Mutating a minibinder against a bdelloid glycosyl hydrolase family 31 domain protein

The target is the glycosyl hydrolase family 31 C-terminal domain-containing protein from Bdelloidea.

Target sequence: MQLSLRFPNDNNTLGIDQQFLIGSAILVSPNLVSVNRQRQTTTVHAYIPQDVWYQFPSGVKVQVAGIFTDLDAPLEKINVHVRGGFIIPMQIPGANLVMGRQNPFILLVAQSAAGNASGNLFWDDGDSIDSIETKTYNYFEFSLVSNALTIHAIVTNYKDSPMRLEIVRILGISKLVTSVTVNEKDYKNFSYNIADQILVVDGLDMNMLAQSSQTIAWTTTIN

Starting binder: SKRRKRAERMLRRILRRMARAARRGDPGIRPVPKPSPRIIVVDDSPEGQPFIRAIMKVLAVILLS

Computed backbone of the complex, before any changes:
């Protein structure tokens, strides 16, 4: 990830088509400032770097990257794209949009062109400044290789609150999914939509702290 | 839906704060050099993490709405 120059001093043009890269994997392309609000533009002129990208939340793969393009941004829509090759942990919000640290997790898995992905999660009490030094944290590595998502619990020294994985959403599966296993046991609560190429594995209620390695795997048609 | 629209408004407010932080030169939020001078990177440093966490909450609402 490149750390770059400070934003230049032309405030009138800098707010149009401003984009944000959140960590390595999430590109946000809003229309934050209208130069002419009377026209109320519905597009944003955005650069999508050369890589595999998926529209978010739809999961639709971007056809052409590495160029500037006009993205539709009606009303308050904000264009979000997820980079292939990354696994992004998220927490499910509560009924009133309140995020508690005990809320269950989602893994959003965006496949690279090769069908691989990786990610990680650091988790502590949320308050301590020295949790790394005292090792009072949990650390996970996630990998997708050969239709198998592996959750590796590398450090599990913080067990005061639950860490439950509820949903896995995998993008870019081009072949029809015929079965899913969780820790080598058949698992039936999944859906696959060939039109959007998304596999959703739902209702897992998986204790992420239960063992050092847990696997979600699937099979596809050969053709 | 109302829930998704509210989440997108919240995301817009967070992004405006990030743009202001980048103009001030705050650590953890930096522009990318050409050819894309308009991309601001929020890294996983201690200074960037609060913004990343806020954005992830909003994106989770958008995903599930």
């Amino acid at each position: 990830m490149q750390l770059s120059l400070r934003f230049p001093n032309d405030n009138n043009t800098l707010g149009i088509d401003q984009q944000f890269l959140i960590g390595s994997a999430i590109l946000v392309s809003p229309n934050l400032v209208s130069v002419n609000r009377q026209r109320q533009t519905t597009t944003v002129h955005a650069y999508i770097p050369q890589d595999v990208w998926y529209q978010f939340p739809s999961g639709v793969k971007v056809q052409v990257a590495g160029i500037f393009t006009d993205l539709d941004a009606p009303l308050e829509k904000i264009n979000v794209h997820v980079r292939g090759g990354f696994i992004i942990p998220m927490q499910i919000p509560g009924a009133n949009l309140v995020m508690g640290r005990q809320n269950p997790f989602i893994l959003l898995v965006a496949q690279s062109a090769a069908g691989n992905a990786s990610g990680n999660l650091f988790w502590d009490d949320g308050d301590s400044i020295d949790s790394i030094e005292t090792k009072t944290y949990n650390y996970f590595e996630f990998s997708l290789v050969s239709n198998a998502l592996t959750i590796h619990a590398i450090v599990t020294n913080y067990k005061d609150s639950p860490m439950r994985l509820e949903i896995v959403r995998i993008l870019g599966i081009s072949k029809l999914v015929t079965s899913v296993t969780v820790n080598e046991k058949d698992y039936k609560n999944f859906s696959y939509n060939i039109a959007d190429q998304i596999l959703v594995v739902d209702g897992l209620d998986m204790n992420m702290l239960a063992q050092s390695s847990q696997t979600i795997a699937w099979t596809t048609t050969i053709n | 839906s109302k829930r998704r629209k509210r989440a997108e408004r919240m995301l817009r407010r967070i992004l405006r704060r990030m743009a202001r932080a980048a103009r001030r030169g705050d650590p953890g939020i930096r522009p990318v050099p050409k050819p894309s001078p308009r991309i601001i990177v929020v890294d996983d440093s201690p200074e960037g993490q609060p913004f990343i966490r806020a954005i992830m909450k909003v994106l989770a609402v958008i995903l599930l709405s």

All structures and binding outcomes here come from computation, and none has been measured.

The V32→I + P37→I design is predicted to bind far worse than the starting binder, which remains the working design. Both positions lie in binder loops and have no steady contact with the target, yet the mutant cannot be docked with confidence. The contacts do not explain this, though losing a proline could loosen the loop leading into the binder's second strand.

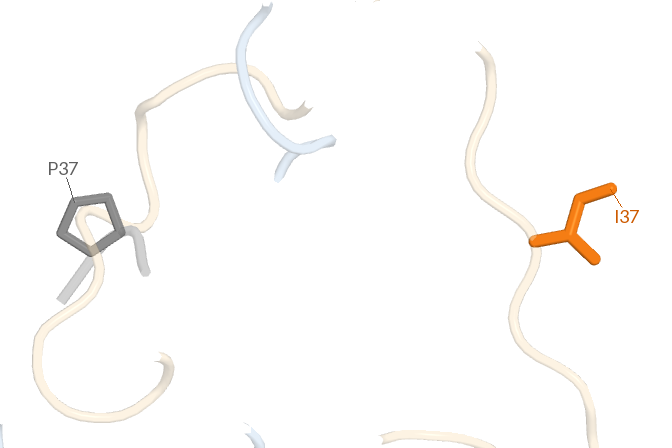
P37→I is laid onto the earlier pose, with the old side chain gray and the new one orange; target residues, blue in the close-ups, are too distant to appear here. In every panel, a dashed line is a polar contact in that particular model; a bond that most other predictions lack is treated as absent in the text.

R3→Y + E8→I + L15→K + P37→K probably makes a much worse binder, and the model finds no reliable placement for it. In the binder's first helix, R3 had hydrogen-bonded to the backbone of target G94, and L15 had nestled against target F20, V28, P30 and I78. Burying a lysine in that greasy patch is a plausible cause, but the other mutations could contribute.

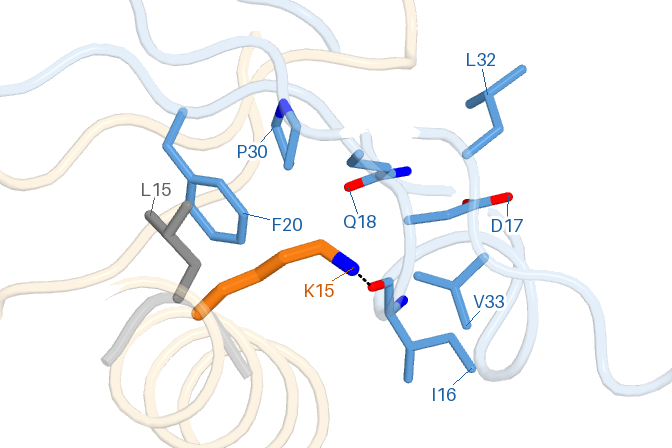
L15→K is shown with nearby target residues, including F20, P30 and L32.

With R9→E + R12→K, predicted binding is about as tight as before, and the working design stays. Binder position 9 gives up its salt bridge to target E76. K12 still leans on target I78 but lacks the arginine's hydrogen bonds to the backbone of target N31 and E76. These polar contacts along the first helix appear dispensable, perhaps because water can replace them.

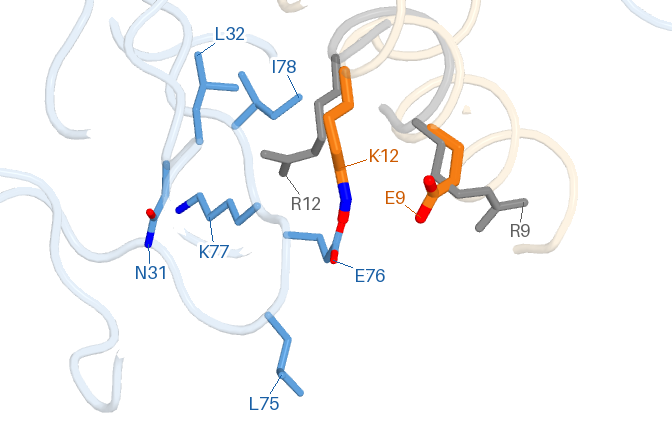
R12→K and R9→E are shown with target N31, L32, E76 and I78.

Once E8→M + I55→Y is introduced, the predicted interaction weakens sharply and the binding mode becomes uncertain. Binder E8 had only grazed target E76, K77 and I78, while I55, in the second helix, rested on target I22. A tyrosine may be too bulky or polar for that spot, although it is not tested alone.

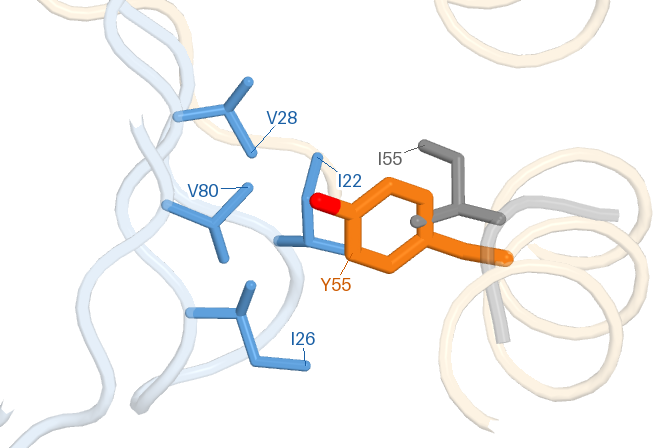
I55→Y is shown with target I22, I26, V28 and V80.

Were the binder to take on L11→W + G25→A + M56→S + L64→N, we would expect a large loss of binding. No dependable complex emerges. Binder L11 had covered target I78, M56 had met target I26 and M90, and L64 had met target I92 and I106, while G25 made no lasting contact. Serine and asparagine would be poor partners for those hydrophobic side chains, and tryptophan may crowd position 11.

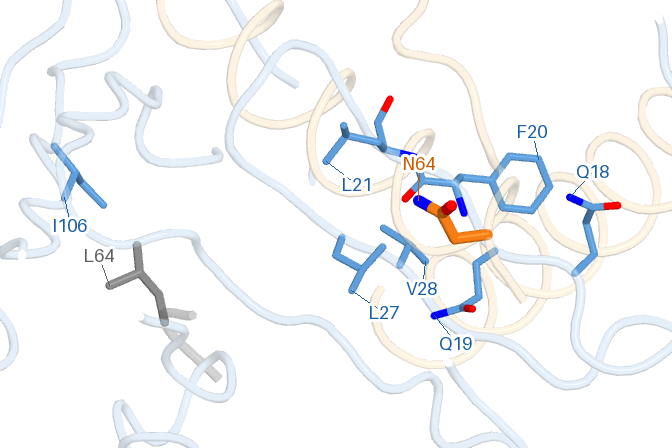
L64→N is laid onto the earlier pose, with target residues including L21, L27 and I106.

Against this target, E8→D + I52→S is computed to be a far worse binder than the working design, with no convincing docked arrangement. Aspartate keeps the charge at binder position 8, whereas serine removes the second-helix isoleucine that lay against target I22. I suspect the lost hydrophobic cover matters more, but the pair cannot be separated.

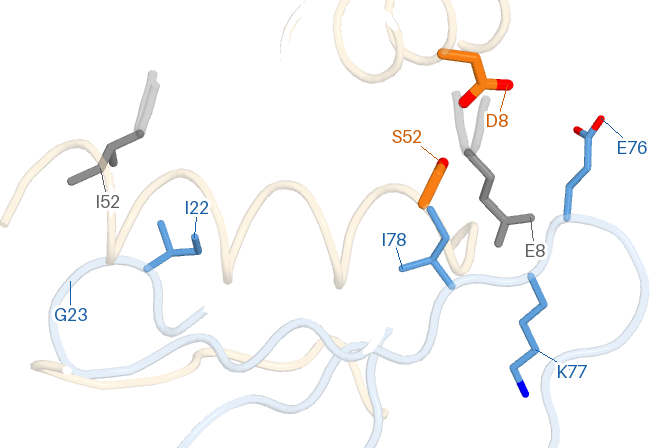
I52→S and E8→D are laid onto the earlier pose, with target I22, G23, E76, K77 and I78.

R4→A + M18→L + A22→E + L63→V is probably a much worse binder too. Binder A4 lets go of target P57, E22 loses a faint touch on target F7, and L18 keeps the contact with target F20. In the second helix, V63 still meets target F56 and P57 but falls short of I106 and R169. Binder R38 also loses its backbone hydrogen bond to target Q19, so the damage seems to be spread across the interface.

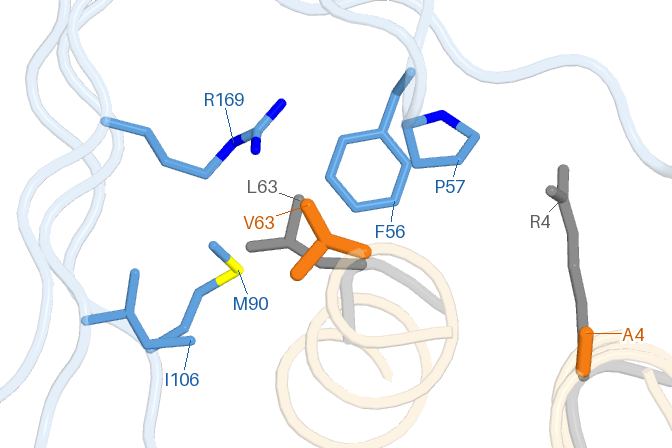
L63→V and R4→A are shown with target F56, P57, I106 and R169.

For R16→E + R38→Y, the model gives a binder about as tight as the working design, which is retained. Binder E16 only brushes target L32, where arginine had rested. Y38, just before the second strand, loses a hydrogen bond to target Q18 but keeps the backbone pairing with Q19. That pairing needs no particular side chain, which may explain the tolerance.

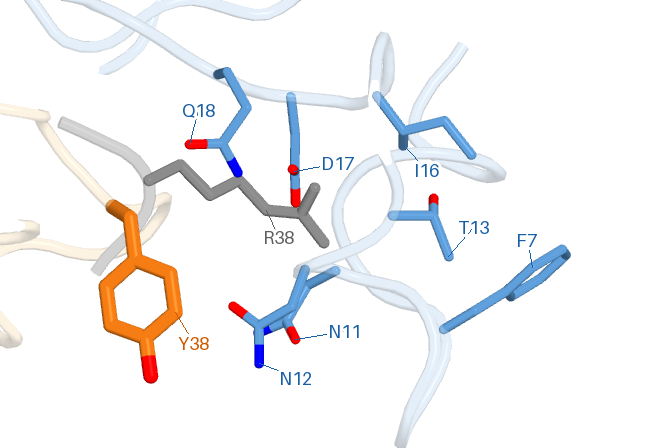
R38→Y is shown with target residues including F7, I16, D17 and Q18.

On introducing I29→A + M56→L + A60→L + L63→Y, predicted binding falls steeply and the binder has no trustworthy position. Its I29, in the first strand, had no steady target contact. The others line the second helix, where A60 sat against target M90 and L63 against target F56, P57, I106 and R169. Enlarging both could keep the helix from seating.

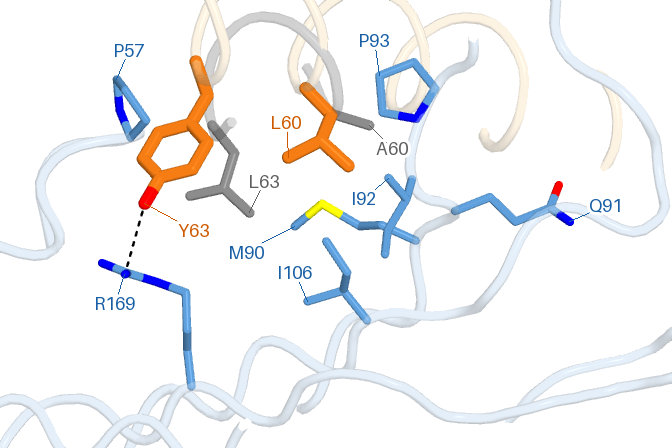
L63→Y and A60→L are shown with target residues including P57, M90, I106 and R169.

Giving the binder E8→W + K34→M + M56→L + K57→S is expected to improve binding, and this becomes the working design. Where glutamate barely reached, binder W8 spreads over target E76, K77, I78 and V80. Binder L56 touches the target's I26 and M90 region more lightly than methionine did, S57 skims target M99, and M34 stays out of contact. Binder R38 loses its bond to target Q18, and L63 slips off target I106. The broad indole ring, replacing a negative charge beside E76, is the likeliest source of the gain, though it is not isolated.

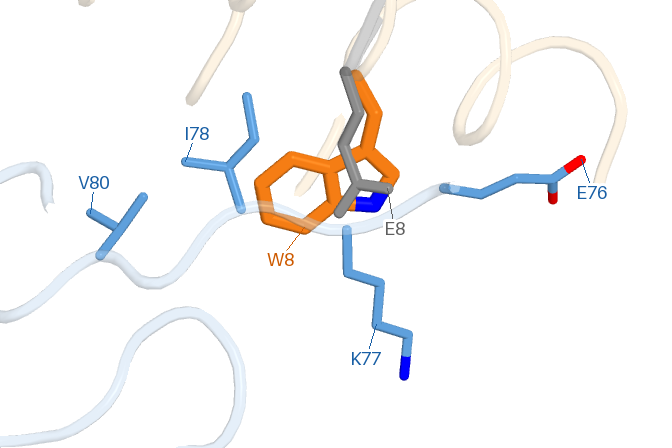
E8→W is shown with target E76, K77, I78 and V80.

Relative to this new working design, R6→W + L15→F is predicted to bind worse. Binder W6 lies on target L97, as arginine did. F15 keeps target F20 and V28 and gains I22, but leaves P30 and I78. Binder K5 also parts from target E76, and A19 from target F20, suggesting that the larger residues shift the first helix.

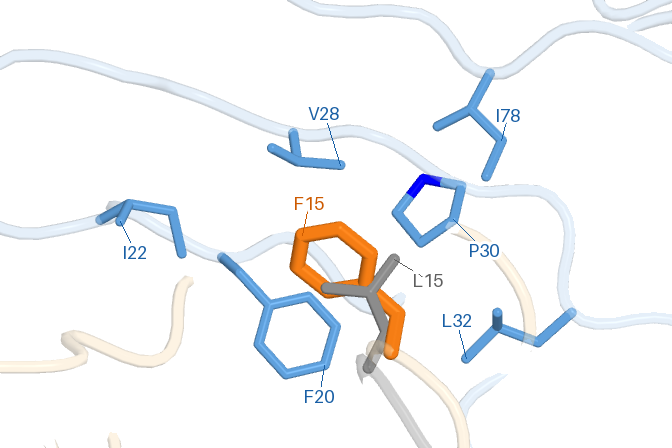
L15→F is shown with target F20, I22, V28, P30 and I78.

R12→H + R16→I + I55→V + L63→F probably gives a worse binder. Its H12 stays on target I78 without the arginine's bond to the backbone of target L75, and I16 loses a marginal touch on target L32. Binder V55 still meets target I22, while F63 adds target I106 to F56 and R169. These modest changes do not single out a cause.

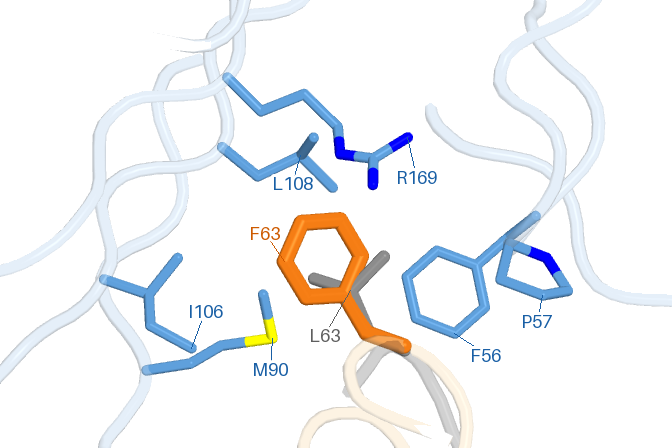
L63→F is shown with target residues including F56, I106 and R169.

The R38→H + A60→F design is modelled as a far looser binder. In the working design, binder R38 forms a salt bridge with target D17; histidine trades this for contact with target I16 and keeps the backbone pairing. Binder F60 reaches beyond target M90 to Q91, I92, M99 and I106. Since tyrosine was tolerated at 38, and leucine at 60 also featured in a large loss, I read the extra contacts as possible crowding.

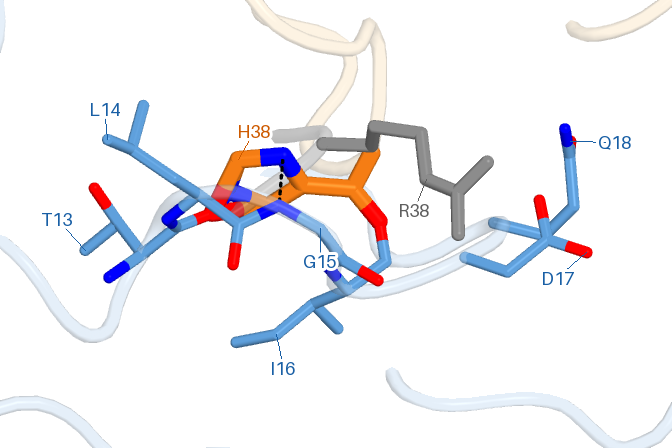
R38→H is shown with target residues including I16, D17 and Q18.

Once W8→I + I39→R is in place, the computed interaction weakens. Binder I8 retains target E76 and I78 but loses K77 and V80. In the second strand, I39 had packed against target Q19 and F20, whereas arginine makes only glancing contacts. New contacts from binder R12 and R16 to target L32 do not compensate. This fits a benefit from tryptophan, though the strand mutation may share the blame.

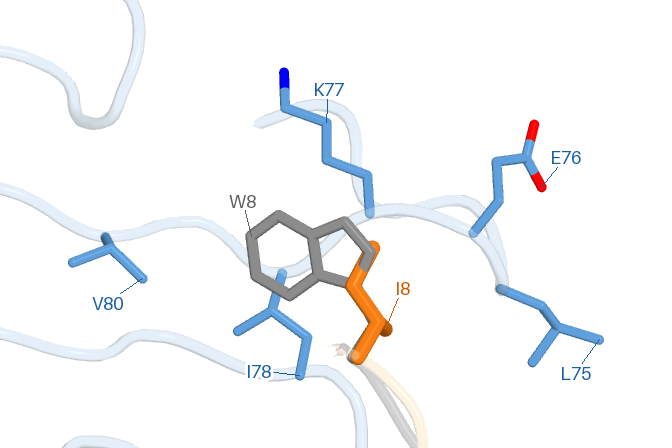
W8→I is shown with target L75, E76, K77, I78 and V80.

Were R3→F + M18→E adopted, we would expect a large loss of binding, and the predicted complex is unreliable. Phenylalanine cannot make binder R3's side-chain hydrogen bond to the backbone of target G94. Glutamate puts a charge where binder M18 lay against target F20 and I22. Either could be costly.

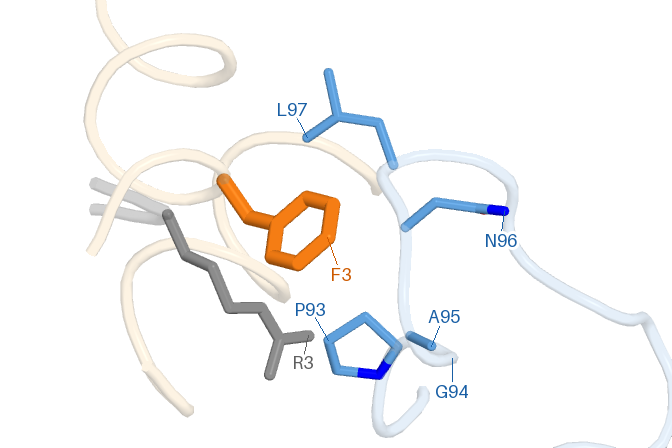
R3→F is shown with target residues including P93, G94 and L97.

The S36→G + D43→V design is predicted to be a better binder and becomes the working design. Neither loop position has a steady target contact before or after, so the contacts offer no explanation. The two flank the binder's second strand and might help it settle against the target.

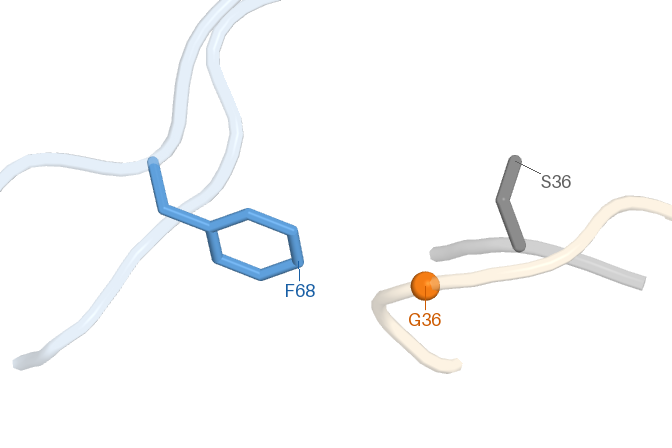
S36→G is shown with target F68.

This last design is the best overall. It carries E8→W + K34→M + S36→G + D43→V + M56→L + K57→S, has a confidently modelled interface, and is predicted to bind far better than the starting binder.

Final binder: SKRRKRAWRMLRRILRRMARAARRGDPGIRPVPMPGPRIIVVVDSPEGQPFIRAILSVLAVILLS

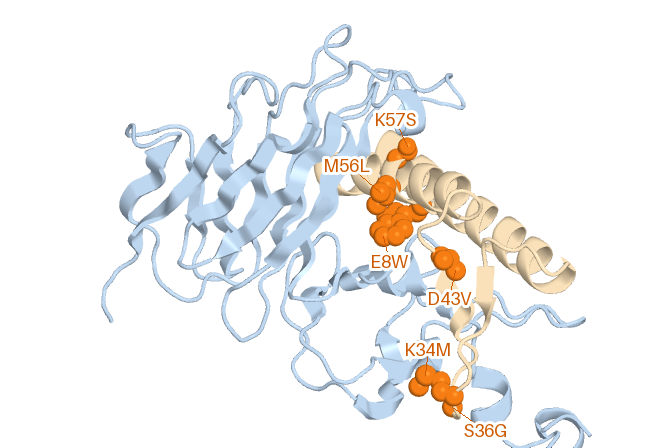
The final complex is shown with the target pale blue, the binder pale orange, and side chains that differ from the start as orange spheres.

The predictions favor a binder that pairs a strand with the target and covers the hydrophobic surface nearby with two helices. Binder R38, I40 and V42 supply backbone hydrogen bonds along target Q18 to G23, with nonpolar side chains at 39 to 42. The first helix does best with tryptophan at 8 over target E76 to V80, leucines at 11 and 15 around target I78 and F20, methionine at 18, and arginine at 3 for the G94 backbone. The second does best with isoleucines at 52 and 55 on target I22, leucines at 56, 59, 63 and 64 across target M90, F56 and I92, and a small alanine at 60.

The arginines at binder positions 9, 12, 16 and 38 look more negotiable. The predictions argue against polar or charged residues at the hydrophobic contacts, extra bulk at 15, 55, 60 or 63, and replacing P37, although each of these warnings rests on mutations made in combination.